# Reading a cupin surface, one side chain at a time

The target is a cupin domain-containing protein annotated as an (S)-ureidoglycine aminohydrolase, and the binder is a minibinder of 73 residues. Cupins are known for their compact β-barrel fold.

Target: MNNTTALTSAADADERWEPFVHEGVQVGEVHWLSQEIRDSGPVVSGLWRISAEAGAQLPYAVAGTEMFQVLEGEAVLEQVDGTSIKLVPGVIISLPDGYTATWRTSSDFKKFFVVA

Starting binder: RRLSEEEFVEQVRALAKRILERPPPERKFRSQLSIIRMMAGNASEEVKREIEEMLERLRRRYEELMRERERRQ

This is the structural model for those sequences.
Amino acid sequence: MNNTTALTSAADADERWEPFVHEGVQVGEVHWLSQEIRDSGPVVSGLWRISAEAGAQLPYAVAGTEMFQVLEGEAVLEQVDGTSIKLVPGVIISLPDGYTATWRTSSDFKKFFVVA
Amino acid sequence: RRLSEEEFVEQVRALAKRILERPPPERKFRSQLSIIRMMAGNASEEVKREIEEMLERLRRRYEELMRERERRQ
Repeated sequence: MNNTTALTSAADADERWEPFVHEGVQVGEVHWLSQEIRDSGPVVSGLWRISAEAGAQLPYAVAGTEMFQVLEGEAVLEQVDGTSIKLVPGVIISLPDGYTATWRTSSDFKKFFVVA
Repeated sequence: RRLSEEEFVEQVRALAKRILERPPPERKFRSQLSIIRMMAGNASEEVKREIEEMLERLRRRYEELMRERERRQ
């Protein structure tokens, strides 16, 4: 019996996308799938998207653990040590609490994420 | 499902109480506050102000508790 369905592109309905705001500045759009505050702390999940122009270069900092899978587009995480992580559709990545990098995308980008 | 603004404020208040009863390590504490701020990013201005006031009060009380625990070690 299959009781689970992976969510990929089902959240493309425009009315469910809202601005994603970081420190008063819109940085893409988010479609929230869950927002919970459990005994162990907040847990959120959803889809995030950003245009090539808006996502060309962003500071990227993770609070909590973030796991995400790239759904559409391509991006790079440029790390302080000079290495880079290429993000292409299908890639799944886990980023630890306190992770920082520079985010660059050359294309419209979309990912499914969980932060806890 | 997405929390209503009322549910969100009440759940933050409940979490704040739990944090003061059983304080997590500092890195975890900071991360929890950051995620709550992320959840509040598109909330009404009234809710954003209420959340920030709650989080600032929580931070002060957390720091007091952690200093007190260090003195007793």

Structures and outcomes alike come from a prediction model, not from measurement, and may not reflect real binding.

## The site and the starting contacts

The target's site is mostly β-strand, with loops at its edges. Its greasy surface includes F20, W32, I37, P42, V44, A63 and V115. Acidic residues E18, D39 and D97 lie among or beside these, and several stretches of backbone are open to hydrogen bonding.

The binder meets this surface with an N-terminal arm and two helices. In the arm, R1 and L3 pair with target backbone, while R2 forms a salt bridge with E18. Helix 1 places F8, Q11 and L15 against I37, and R18 beside D39. Helix 2 brings R27 to D97, K28 and Q32 to the S40 backbone, and I35, M38 and M39 to the greasy strands.

Each candidate below is compared with the reference, the best design so far. A change is carried forward only if its candidate replaces the reference.

## The arm, helix 1 and the edge of helix 2

The first candidate combines L3A in the arm with Q11G on helix 1. It is computed to be neutral, so the reference stays. In the reference, L3 packs on Q35 and its backbone bonds to that residue; A3 keeps no steady contact. The Q11 side chain bonds to the I37 backbone, and G11 has no side chain to do so. R1 also loses its backbone pairing, while M38 gains W32. These gains and losses may offset one another, but the pair cannot show what each change does alone.

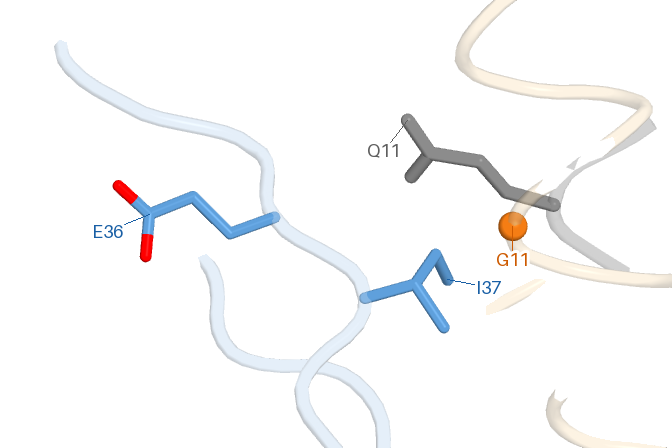
The Q11G change near target residues E36 and I37, with the old side chain gray, the new one orange and the target blue. Dashes in these pictures mark polar contacts in a single prediction; the text goes by what most predictions agree on, which may be fewer bonds.

The next candidate pairs K28R on helix 2 with N42G in the loop after it. The modelled interface improves, and both changes enter the reference. R28 keeps the hydrogen bond from its side chain to the S40 backbone, and position 42 stays at the fringe of E18 and P19. The one listed gain is M38 packing on W32. Contacts this similar do not really explain the result, and the credit cannot be divided.

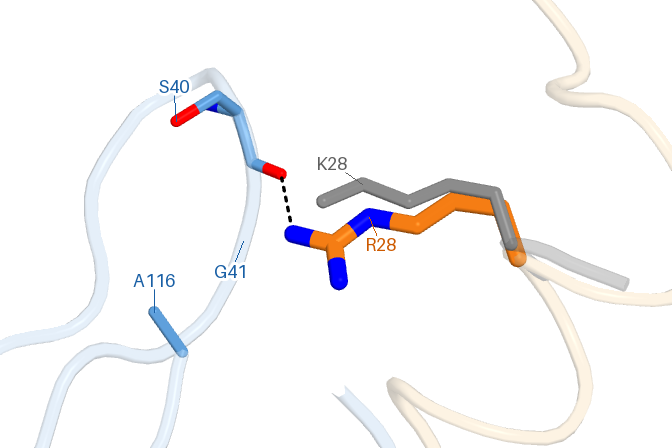
The K28R change beside target residues S40, G41 and A116.

R1K and L15V come together in the following candidate, one in the arm and one on helix 1. The predicted effect is strongly negative, and the reference is kept. K1 holds its backbone pairing with L33 but not with Q35, and R2 and L3 both stop packing on Q35. V15 still meets I37 but no longer reaches G41. Valine is smaller than leucine, which may weaken the packing, though the arm is disturbed too and neither change is isolated.

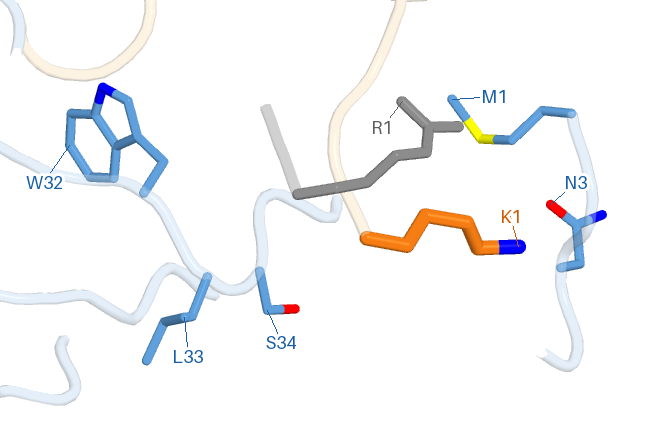
The R1K change in the arm, near target residues W32, L33 and S34.

## The face of helix 2

One candidate carries S34L and I35V, neighbours on helix 2. The pair is predicted to be tolerated, ranking level with the reference, which does not change. L34 packs on A63, which S34 only grazes. V35 keeps P42 and A63 but gives up V115, and M38 and R27 lose contacts nearby. Added greasy surface at 34 may compensate for the smaller side chain at 35.

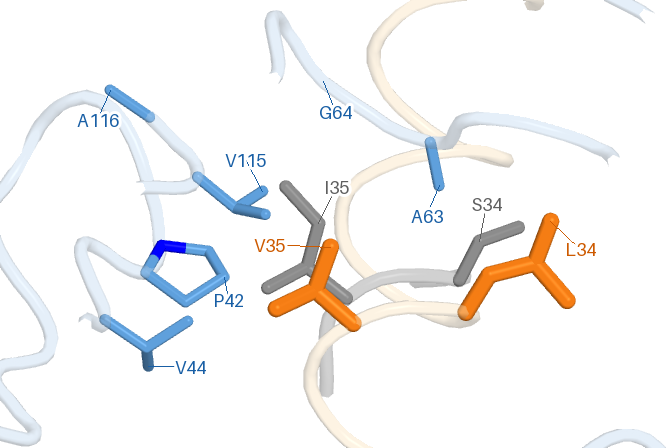
The S34L and I35V changes against target residues P42, V44, A63 and V115.

M39W is tested alone. It is computed to be highly unfavorable and is not adopted. M39 packs on Q35, I37 and V44; W39 keeps the first two, picks up E36 and loses V44. Meanwhile R1 loses its backbone pairing with L33 and Q35, and R2 moves off E18. A likely reason is size: the bulky tryptophan seems to fit poorly here and to unsettle the arm.

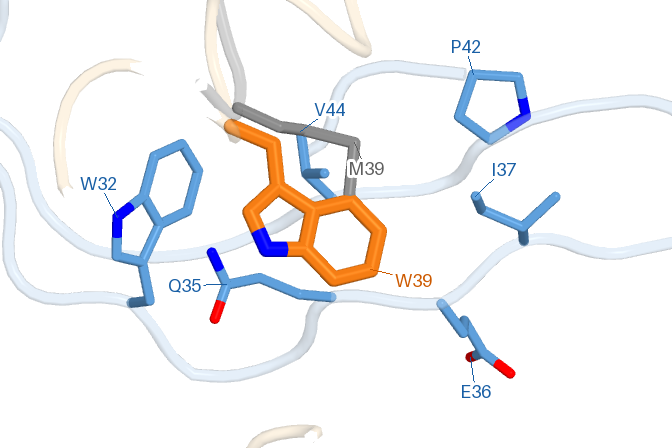
The M39W change among target residues W32, Q35, I37 and V44.

The next change is I36L, also by itself. It makes no real difference to the predicted ranking, and I36 stays in the reference. I36 only touches the edge of P42, whereas L36 packs on both P42 and I37. Against that, R2 no longer packs on E18 and Q11 loses its bond to the I37 backbone. More greasy contact at this spot does not pay for itself in the model.

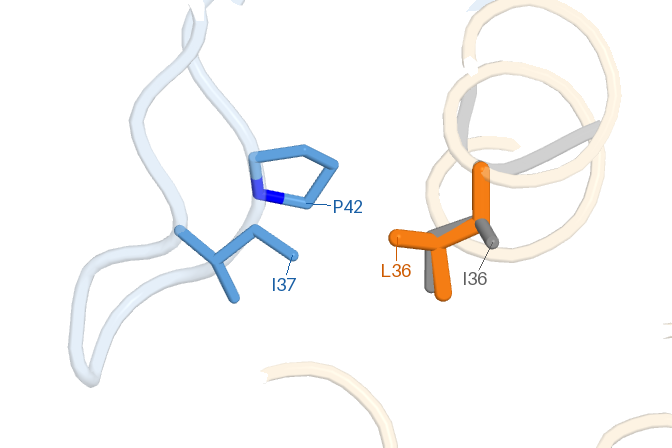
The I36L change near target residues I37 and P42.

A candidate with R27M and I36F follows. It ranks worse, and neither change is kept. R27 forms a salt bridge with D97 and bonds to its backbone; M27 still packs there but, being uncharged, cannot form the salt bridge. F36 gains I37 and P42, yet Q11 and R18 lose bonds to target backbone. The lost charge pairing may contribute, but the two changes are not separated here.

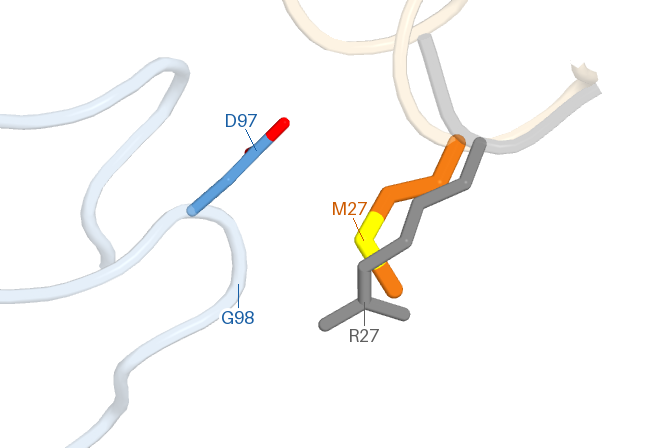
The R27M change beside target residues D97 and G98.

R27N puts a different uncharged residue at the same position, this time alone. The model finds it about equal to the reference, which stands. The salt bridge, the bond to the D97 backbone and the packing all go, leaving N27 just brushing D97. Losing this salt bridge therefore need not be costly in the model, and it is a weak explanation for the previous candidate.

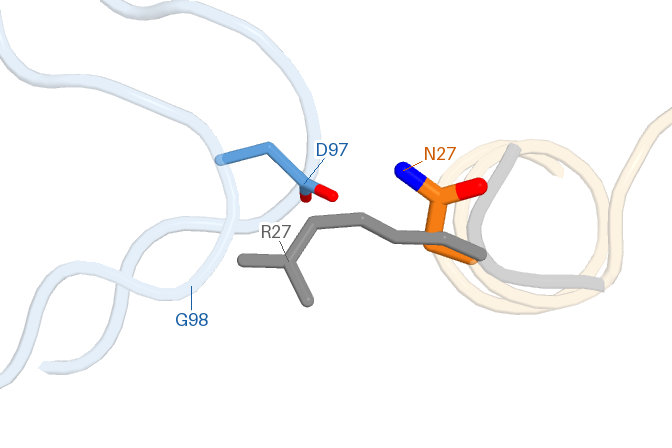
The R27N change beside target residues D97 and G98.

M38L, another single change, sits over the strands. It is predicted to be neutral, so M38 remains. M38 packs on F20, W32 and V115; L38 keeps F20, gains H22 and loses the other two. Both side chains are greasy and of similar size, which fits the small effect.

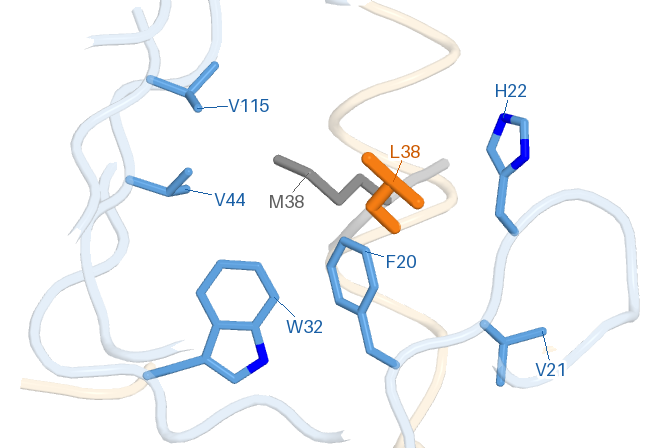
The M38L change over target residues F20, H22, W32 and V115.

## Around I37

L3F in the arm and F8V on helix 1 are tried together. The predicted effect is severely damaging, and the reference holds. F3 packs on Q35 and E36 but loses the backbone bond to Q35 that L3 makes. V8 has no steady contact, where F8 packs on I37. Valine is much smaller than phenylalanine and may simply fall short, but the arm changes as well, so the blame stays shared.

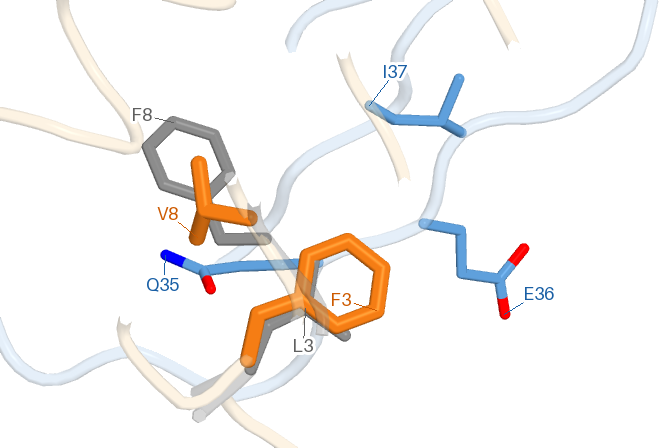
The L3F and F8V changes around target residues Q35, E36 and I37.

Q11G now appears on its own. The candidate ranks better and becomes the reference, with G11 carried forward. Q11 packs on I37 and bonds to its backbone through the side chain; G11 scarcely meets I37. L3 gains packing on I37, while R2 loses E18 and Q35. The model favors the change despite a net loss of contacts, so the contacts do not account for it. Perhaps removing the polar side chain lets L3 settle against I37.

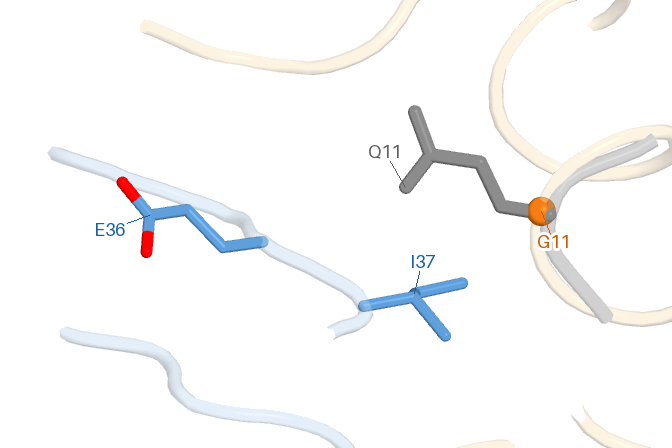
The Q11G change near target residues E36 and I37.

The next candidate joins L3Y in the arm to I35Q on helix 2. Together they are computed to be very unfavorable, and both are dropped. Y3 still packs on Q35 and I37, and its side chain bonds to the I37 backbone, but the arm's own backbone bond to Q35 is gone. Q35 on the binder keeps P42 and A63 and loses V115. Placing a polar side chain against greasy residues is a plausible cost, though L3Y may share it.

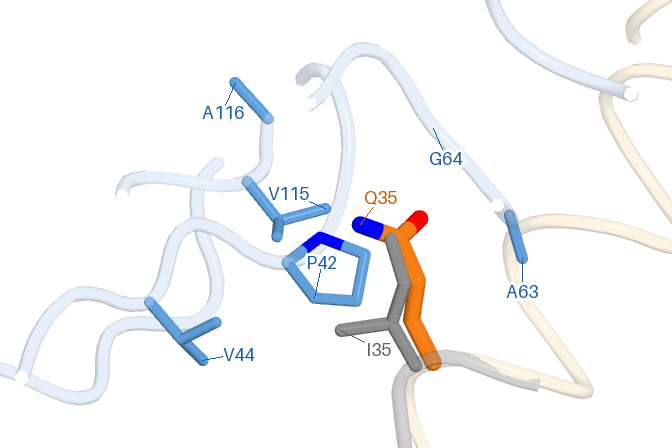
The I35Q change among target residues P42, V44, A63 and V115.

## The polar rim

S31A on helix 2 and G42S in the loop form the next candidate. It ranks level with the reference, which is unchanged. S31 hydrogen-bonds to D97 and packs on A63; A31 retains only the packing. S42, in turn, gains a hydrogen bond to E18, which G42 cannot make with a side chain. One polar contact is traded for another, in keeping with the flat result.

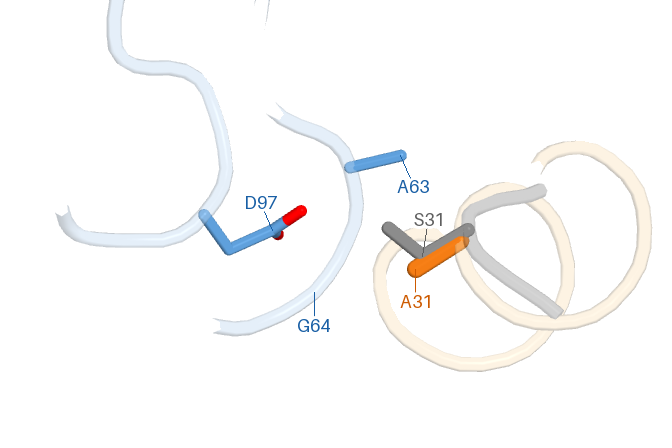
The S31A change near target residues A63, G64 and D97.

E5D on helix 1 and Q32N on helix 2 come next. The pair is predicted to be tolerated but brings no gain, so neither is adopted. Position 5 has no steady target contact before or after. N32, one carbon shorter than Q32, keeps the side-chain bond to the S40 backbone and the packing on P42, losing only G41. The similar chemistry fits the small effect.

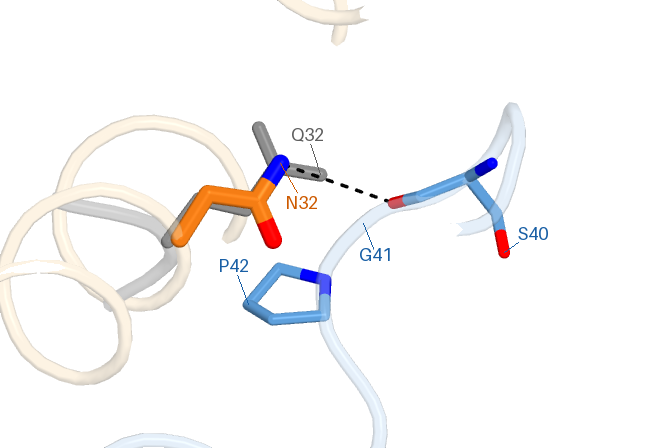
The Q32N change beside target residues S40, G41 and P42.

## The arm and its neighbours

R1S and L3T both fall in the arm. The modelled interface deteriorates, and the reference is retained. R1 pairs through its backbone with L33 and Q35, and L3 bonds to Q35 and packs on Q35 and I37. Neither S1 nor T3 keeps a steady contact. Replacing leucine with the smaller, more polar threonine may loosen the arm, although the two changes cannot be told apart.

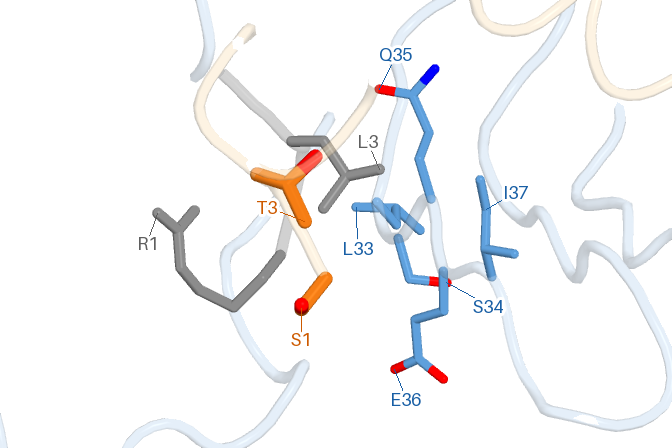
The R1S and L3T changes near target residues L33, Q35 and I37.

L3I is then paired with F8W. The outcome is computed to be neutral, and neither change is taken up. I3 keeps everything L3 does: the backbone bond to Q35 and the packing on Q35 and I37. W8 only skims I37, where F8 packs on it. The arm's intact contacts, with a side chain just as greasy, may help explain why this pair is tolerated.

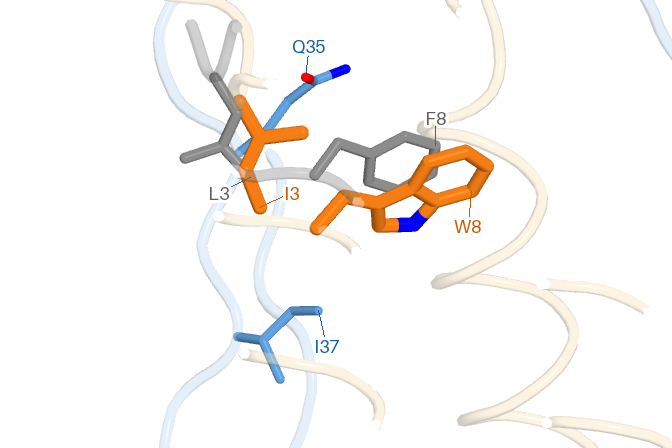
The L3I and F8W changes around target residues Q35 and I37.

## Helix 2 over the strands, and the flanks

S34T and M38Q, both on helix 2, make up the next candidate. The predicted effect is positive, and both changes join the reference. T34 packs on A63, which S34 hardly reaches. Q38 keeps F20 and gives up W32 and V115, but it gains a hydrogen bond to H22. A polar side chain beside the polar H22 is a reasonable source of the gain, as is the added methyl group at 34; the model does not separate them.

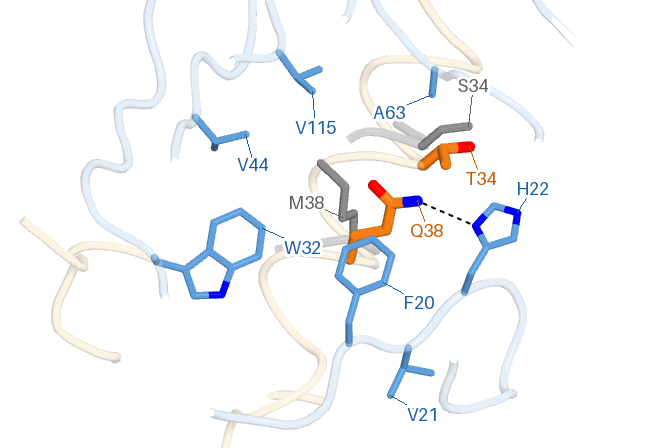
The S34T and M38Q changes over target residues F20, H22, W32, A63 and V115.

Another candidate combines R1A in the arm with R18K at the far end of helix 1. It is expected to perform about as well as the reference, which remains in place. A1 pairs with the L33 backbone but not with Q35. K18 still packs on D39, though the salt bridge that R18 makes is no longer seen. Lysine keeps the positive charge near D39, which may soften that loss.

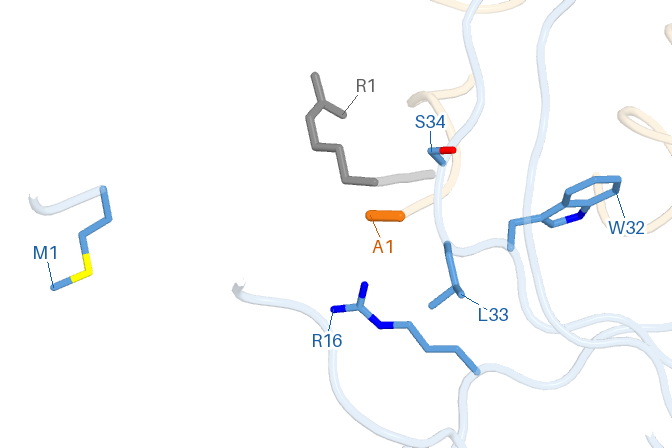
The R1A change in the arm, near target residues W32, L33 and S34.

I35F is tried alone in the middle of helix 2. It is predicted to be disadvantageous, and I35 stays. F35 keeps P42 and V115, adds V44 and A116, and loses A63. Around it, Q32 drops its packing on G41 and P42, and R27 leaves D97. The larger ring probably crowds its neighbours, so its extra contacts come at their expense.

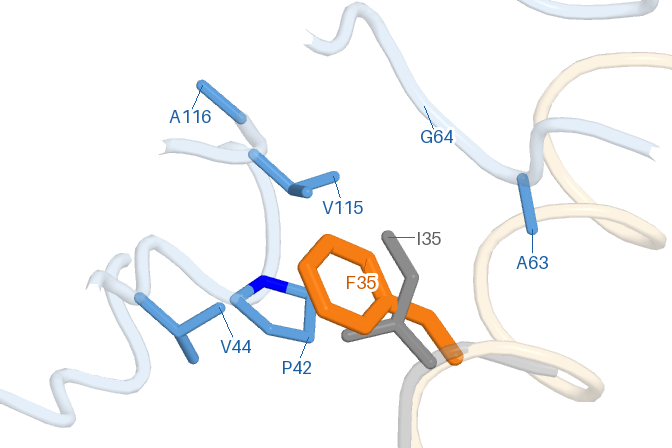
The I35F change among target residues P42, V44, A63, V115 and A116.

The overall best design is thus the reference carrying K28R, N42G, Q11G, S34T and M38Q, and it is predicted to be far better than the starting binder.

Best design: RRLSEEEFVEGVRALAKRILERPPPERRFRSQLTIIRQMAGGASEEVKREIEEMLERLRRRYEELMRERERRQ

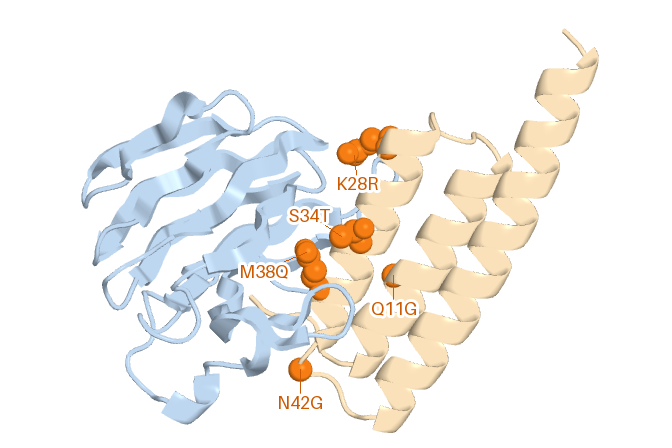
The whole complex, with the target pale blue, the binder pale orange, and the side chains that differ from the start shown as orange spheres.

## What this target wants from a binder

The predictions favor a greasy arm residue at position 3, facing Q35 and I37. Leucine serves, and isoleucine is tolerated alongside F8W. Aromatic residues and threonine appear only in candidates that fare worse, always with a second change. Position 1 works mainly through its backbone, and its record is mixed: alanine is tolerated beside R18K, while lysine and serine sit in losing pairs.

On helix 1, glycine at 11 is favored when tested alone. Keeping F8 and L15 against I37 is the cautious choice, since the smaller valine occurs at each only in a strongly damaging pair. A positive charge at 18 suits D39.

Helix 2 carries the centre. Position 35 wants a mid-sized greasy side chain for P42, A63 and V115: isoleucine is best, valine is tolerated with S34L, phenylalanine is too much, and glutamine is suspect. Position 39 favors methionine over tryptophan. Position 38 accepts leucine and does well with glutamine, which can reach H22, in a pair with threonine at 34.

At the rim, arginine at 28 and glutamine at 32 both bond to the S40 backbone, and asparagine at 32 is tolerated. The salt bridge from R27 to D97 looks dispensable in the model. The broad caution is against bulk in the middle of helix 2: extra contacts there do not ensure a better prediction when neighbouring residues lose theirs.